# Side-chain swaps at the interface of a nanobody with a TIGR04076 family protein

The target is a bacterial protein of the TIGR04076 family. Its site comprises several β-strands, an adjoining helical stretch and nearby loops, one of which carries neighbouring tryptophans.

Target sequence: MAKDPGIGYRVMATIIGAKGTCSAGHEVGESFEISCHNSGGLCGFFYHDIFPSLSTFQFGGSLPWWEGDTISLQCPDSDNLVTLKLERSERK

Starting nanobody (VHH) sequence: QVQLVESGGGLVQAGGSLRLSCTASGYTENIVLMAWYRQAPGKERELVAAILSGGATNYADSVKGRFTISRDNTKNTVSLQMDSLKPEDTAVYYCNALKKLPFGRDLEEFWGQGTQVTVSS

Modelled complex:
Amino acid sequence: MAKDPGIGYRVMATIIGAKGTCSAGHEVGESFEISCHNSGGLCGFFYHDIFPSLSTFQFGGSLPWWEGDTISLQCPDSDNLVTLKLERSERK
Amino acid sequence: QVQLVESGGGLVQAGGSLRLSCTASGYTENIVLMAWYRQAPGKERELVAAILSGGATNYADSVKGRFTISRDNTKNTVSLQMDSLKPEDTAVYYCNALKKLPFGRDLEEFWGQGTQVTVSS
């Protein structure tokens, strides 16, 4: 198991929407910590696709279409459309 | 470039009902999810209900069986029917829309101004 060195912002992921039954077993309302070192159990295909945004977000960056300390992302799997919200906060 | 306008908030007695509406205008192509959030004084904003472009709906446990989210595609309007209201449902309710960008997995996020719902005991 990889250890998480606890660098950058703490990021919490929440599943906020889904069309069907996710083959990876994600359910709406599921919440978990996520980072560049810890997938938090997010589906590997989705984790791979969001990694550029996650790494920028975790380390305090911003993109022109982001606002504040939350971002939302959607899985490209048209059968499931798992929709994810990331919230960052300072570590204590 | 997307504007969200809520209506339908107000004061109601416990056990009563309200229907909130949210109309999206502007560049509304590629909105993939619309949702209602709420925020009570001193609390964090929380998801109440969401509806995906394909019609799938999702609810917070605290409102399941009492609230119903629906969409009128012809008017770009999402409604929240709130039945069996409790004082604990008192909050400002915000409409939220997530729009697909032409690249990546990120979604563009839009918020309404909010509408007050007050449930008296």

Residues are numbered sequentially along each chain, not by an antibody scheme. All structures and outcomes are computed predictions rather than measurements, and real binding may differ.

In the starting model, the binder's CDR1 lies against target Q74 and T83, and its CDR2 covers target A18, K19 and V28. CDR3 pairs with the target strand at S72 and Q74 and reaches target W65 and W66. Each variant is made from, and compared with, the baseline, meaning the best design so far.

## The strand surface and its rim

Against the baseline, L98P is predicted to bind worse. Binder L98 in CDR3 rests on target S72, whereas the proline variant cannot be placed reliably on the target. Proline restricts the backbone and lacks an amide hydrogen, so it may distort the base of the loop.

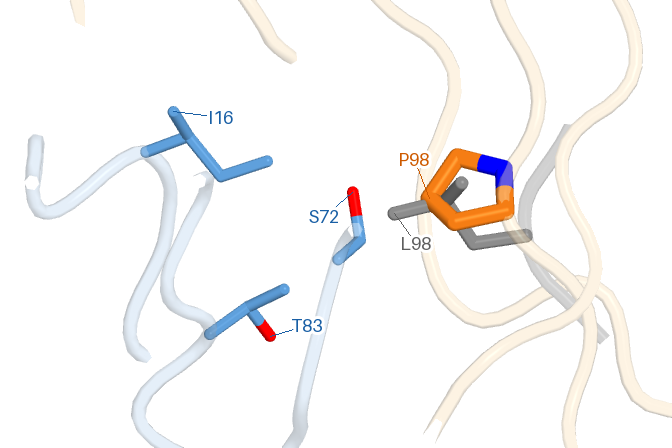
The L98P swap near target I16, S72 and T83, with the old side chain in gray, the new one in orange and target residues in blue. Dashes in these pictures mark polar contacts in a single prediction; a bond that most other predictions lack is treated as absent in the text.

Our model estimates that A56T leaves binding essentially unchanged. Either side chain at this CDR2 position lies against target K19. Elsewhere, binder R105 gains a hydrogen bond to the target Q74 backbone and binder E109 meets target S72, without evident benefit. Alanine stays.

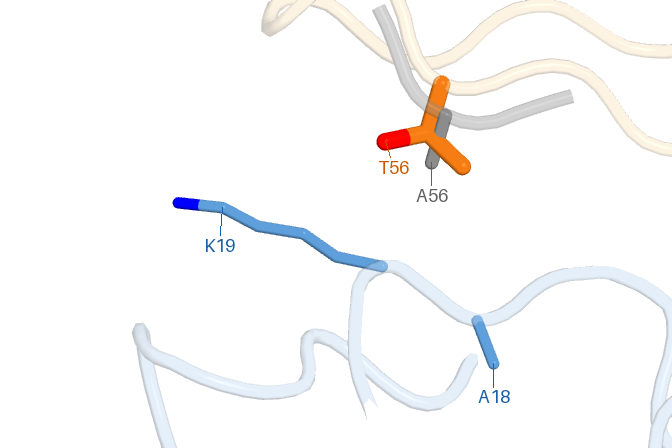
A56T beside target A18 and K19.

Predicted binding by the L33Q variant resembles that of the baseline. In CDR1, glutamine preserves leucine's packing against target T83 and adds hydrogen bonds to that residue and to the target I16 backbone. Binder R105 also gains bonds to the backbone of target Q74 and C75. These additions bring no clear advantage here, and the swap is not kept.

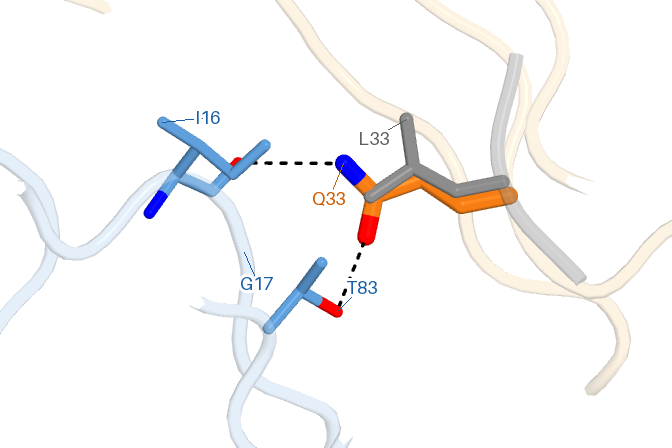
L33Q with target I16, G17 and T83.

## CDR3 at the tryptophan loop and helix

Relative to the baseline, E108R is predicted to be equivalent. Binder E108 has no stable partner on the target, and arginine only grazes target W65, consistent with a peripheral position in this design. The baseline is unchanged.

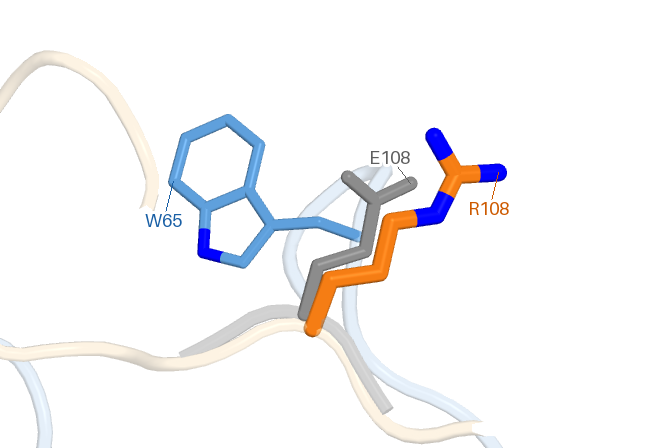
E108R near target W65.

Our model estimates that G104I/D106E strengthens binding, and this variant becomes the baseline. Binder G104 makes no lasting contact, whereas isoleucine lies against target W65. Binder E106 keeps aspartate's hydrogen bonds to target S53, W65 and W66, but its packing moves from W65 to target S53, W66, I71 and L73. Meanwhile, binder F103 leaves target W65, and binder R105 loses its packing against target D49 and I50.

Glutamate's extra methylene plausibly lets it settle further into the site while isoleucine covers the tryptophan. Because the swaps arrive together, neither can be credited alone.

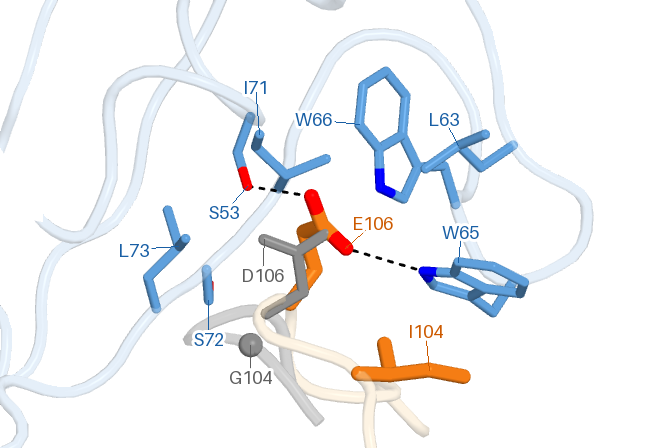
G104I/D106E among target S53, L63, W65, W66, I71, S72 and L73.

Predicted binding by the R105Y variant trails that of the new baseline. Binder R105 here only brushes target D49, P52, S53, S72 and L73, yet tyrosine leaves the binding arrangement uncertain. A flexible cation may suit the neighbourhood of acidic D49 better than a neutral ring does.

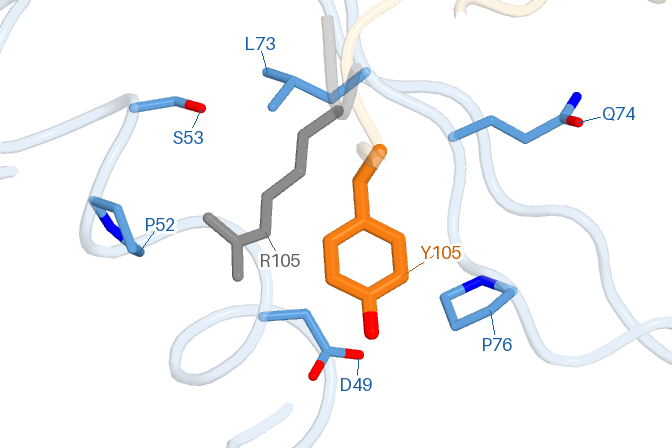
R105Y near target D49, P52, S53 and L73.

## CDR2 and the CDR3 contacts

Compared with the baseline, A56L is predicted to bind worse. Leucine contacts target K19 as alanine does, but binder L52 loses its contact with target G17, while binder R105 gains a hydrogen bond to the target Q74 backbone. The larger side chain finds no new partner and may shift CDR2.

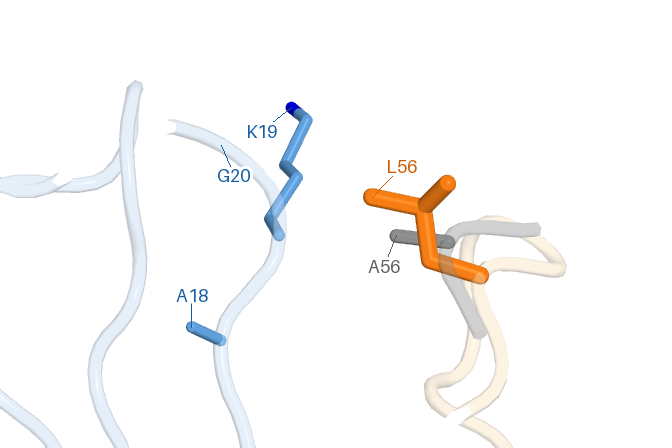
A56L beside target A18, K19 and G20.

Our model estimates that N58F/L101Y greatly weakens binding. In the baseline, binder N58 sits against target G17 and V28 and hydrogen-bonds to the target A18 backbone, while binder L101 rests on target W65. The variant has no dependable placement. Either aromatic ring could crowd its surroundings, and their effects cannot be separated.

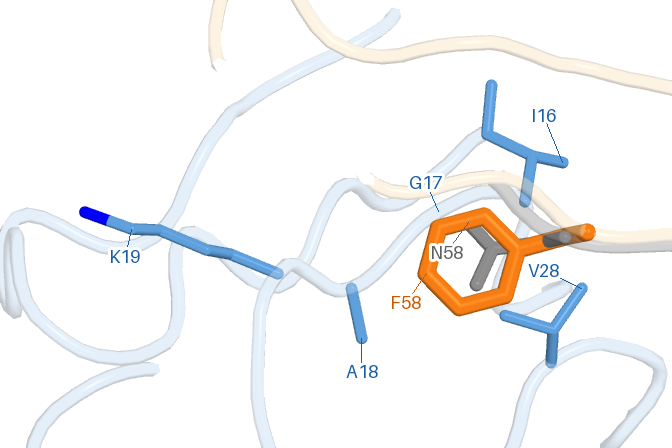
The N58F swap of the pair, with target I16, G17, A18, K19 and V28.

Predicted binding by the N58S variant is close to that of the baseline. Serine still touches target V28 but gives up the contact with target G17 and the bond to the target A18 backbone. That bond therefore appears dispensable, although asparagine is retained.

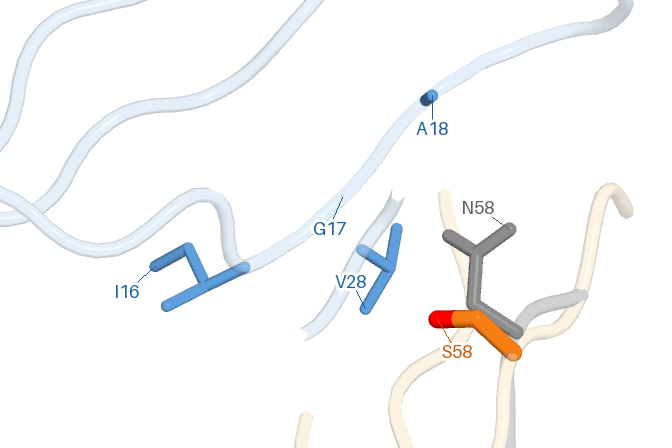
N58S with target I16, G17, A18 and V28.

Against the baseline, R105M is predicted to be worse. Arginine's light contacts around target D49 give way to a complex that cannot be modelled with confidence. Methionine is long and flexible but uncharged, so this result and the tyrosine result together suggest that arginine's charge or hydrogen bonding matters.

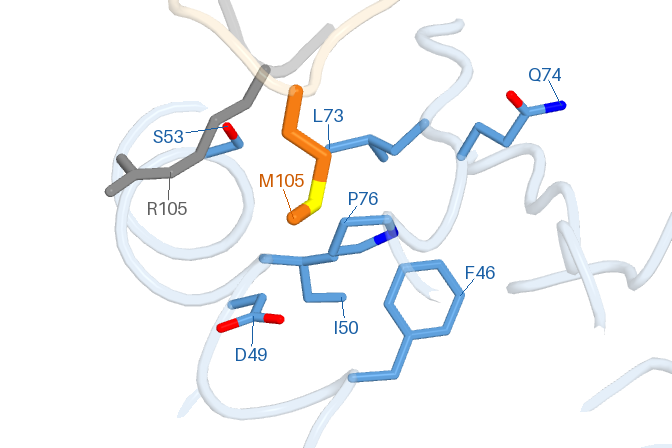
R105M near target F46, D49, I50, S53 and L73.

## CDR1 and CDR2 along the strands

Our model estimates that L33Q, now made alongside I104 and E106, improves binding, and it joins the baseline. As before, glutamine keeps leucine's contact with target T83 and adds hydrogen bonds to T83 and the target I16 backbone. Binder N58 gains packing against target A18, and binder L52 loses it against target G17.

An amide plausibly suits these polar groups, with which leucine cannot hydrogen-bond. However, the same bonds accompany a neutral result in the starting design, so the local contacts do not explain why the background matters.

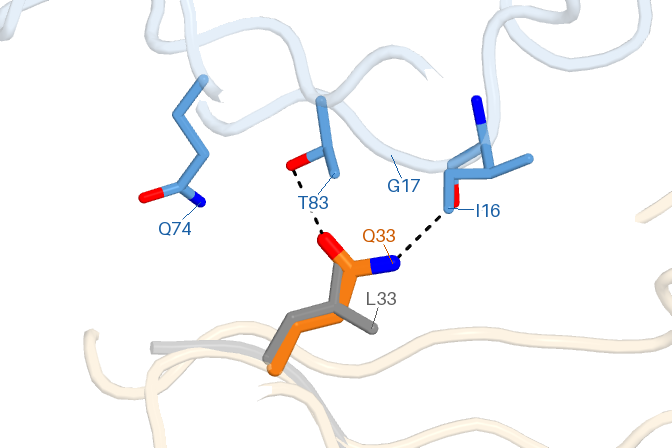
L33Q with target I16, G17, Q74 and T83.

Predicted binding by the A56T variant falls behind that of this baseline. Threonine keeps the contact with target K19 and adds a hydrogen bond to its backbone. However, binder N58 loses its packing against target A18, and binder E106 loses its bond to target W66. These losses may outweigh the local gain from a swap that is neutral in the starting design.

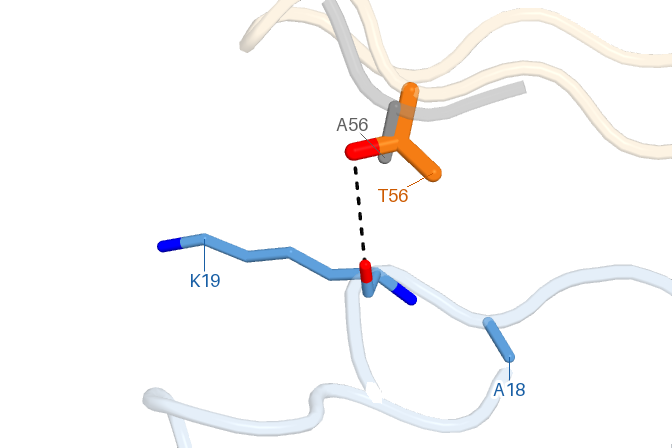
A56T next to target A18 and K19.

Relative to the baseline, Q33W/A50I is predicted to be far worse. Tryptophan removes the amide that bonds to target I16 and T83, and isoleucine enlarges a CDR2 residue that just reaches target I16. No reliable arrangement emerges. Lost hydrogen bonds and crowding are both plausible causes, and neither swap is isolated.

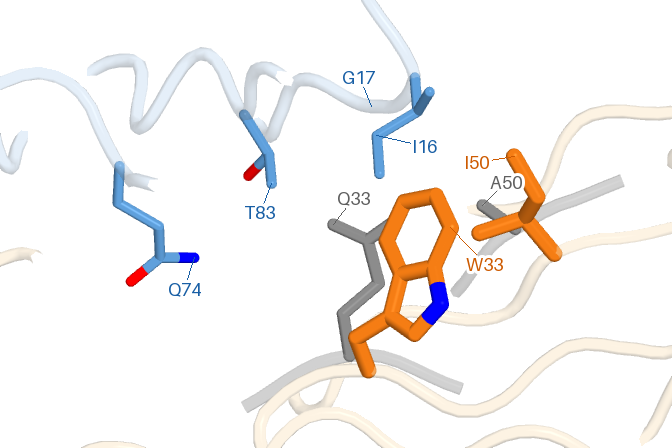
Q33W/A50I with target I16, G17, Q74 and T83.

Our model estimates that V32L sharply reduces binding. Binder V32 in CDR1 makes only glancing contact with target Q74, yet the leucine variant cannot be positioned with confidence. That contact does not explain so large a loss, though β-branched valine may help to shape the loop.

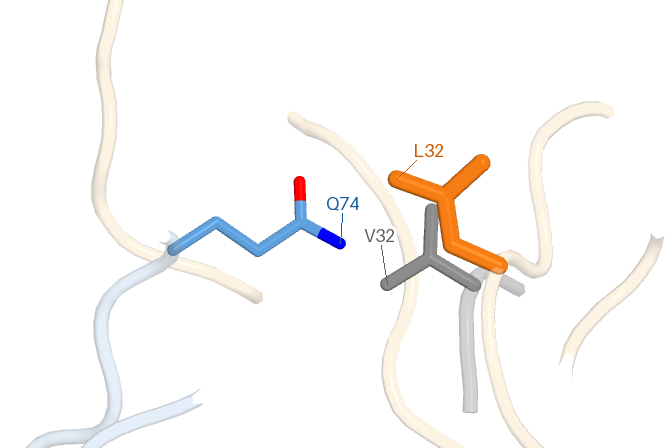
V32L beside target Q74.

## CDR3 along the paired strand and tryptophan loop

Predicted binding by the R105Q/L107T variant falls far short of the baseline's. In this baseline, binder R105 forms a salt bridge with target D49 and bonds to its backbone. Binder L107 pairs backbone to backbone with target S72 and lies across target S72, L73 and Q74. The variant, whose placement is uncertain, removes both a charge and hydrophobic surface, and either loss could be responsible.

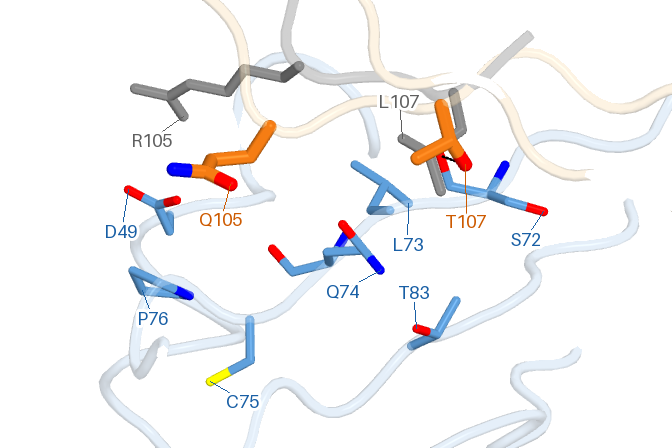
R105Q/L107T with target D49, S72, L73 and Q74.

Compared with the baseline, E106D/E109V is predicted to be much worse. Binder E106 bonds to target S53, W65 and W66 and reaches target I71 and L73, whereas binder E109 scarcely meets target T70. The variant yields no trustworthy complex. Shortening the well-connected residue is a plausible cause, but the valine may also contribute.

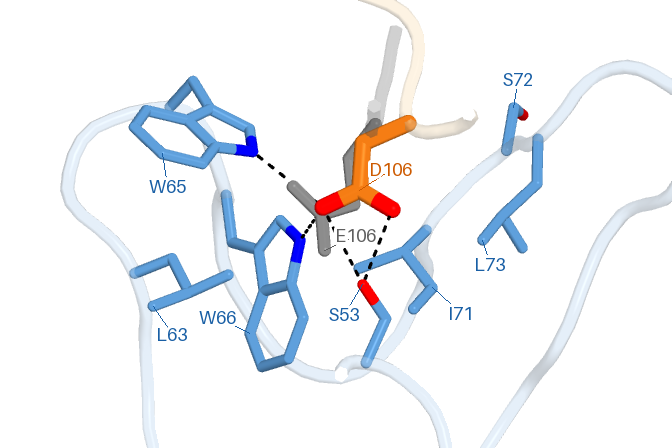
The E106D swap of the pair, among target S53, W65, W66, I71 and L73.

Our model estimates that L101V greatly diminishes binding. Binder L101 rests on target W65, whereas valine makes no stable target contact, and binder E106 also loses its hydrogen bond to target W66. Leucine's longer reach may help to seat CDR3 against the tryptophans.

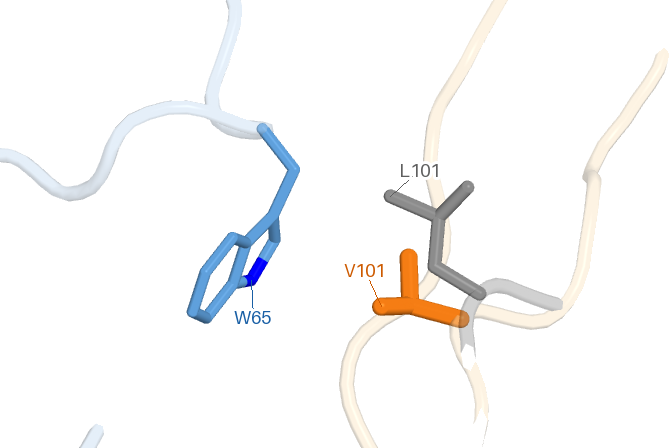
L101V near target W65.

Predicted binding by the E108R variant surpasses that of the baseline, and the swap is kept. Where glutamate has no steady partner, arginine forms a salt bridge with target E67, although binder L107 loses its packing against target L73. The same swap is neutral in the starting design, where this bridge is absent. The intervening swaps may position CDR3 so that the opposite charges can meet.

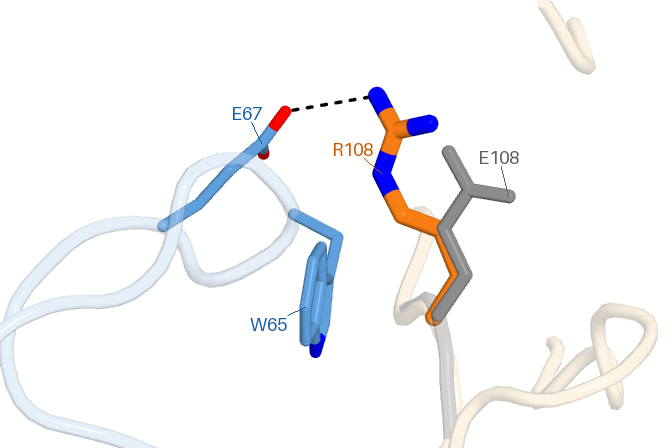
E108R with target W65 and E67.

## The complete interface

The best design overall carries L33Q/G104I/D106E/E108R. It is predicted to bind far better than the starting nanobody, with moderate confidence in the modelled interface.

Final nanobody sequence: QVQLVESGGGLVQAGGSLRLSCTASGYTENIVQMAWYRQAPGKERELVAAILSGGATNYADSVKGRFTISRDNTKNTVSLQMDSLKPEDTAVYYCNALKKLPFIRELREFWGQGTQVTVSS

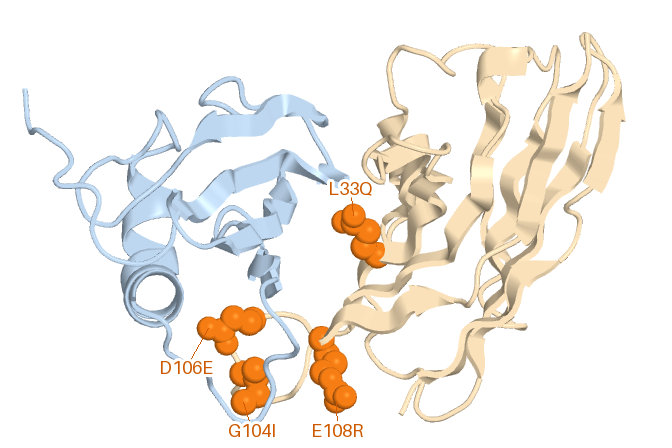
The whole final complex, with the target in pale blue, the binder in pale orange and side chains that differ from the start as orange spheres.

The predictions favor a CDR3 that pairs with the target strand and matches the chemistry around it. Binder L98 and L107 provide hydrophobic packing at target S72. Binder I104 and E106, favored as a pair, cover target W65 and hydrogen-bond to target S53, W65 and W66, respectively. Arginines at binder positions 105 and 108 complement target D49 and E67. Outside CDR3, the predictions favor glutamine at binder position 33 to bond with target I16 and T83, at least once I104 and E106 are present. Alanine suffices at binder position 56, and either asparagine or serine suits position 58.

In the binder, the predictions argue against proline at 98, uncharged replacements at 105 and added bulk at 32 or 56. They also disfavor shortening L101, although it is not among the final model's steady contacts. Aromatic residues at 33, 58 and 101 appear only in strongly disfavored double swaps, so each warrants caution without being individually implicated. An added hydrogen bond is not enough by itself to improve predicted binding, and its value depends on the rest of the interface.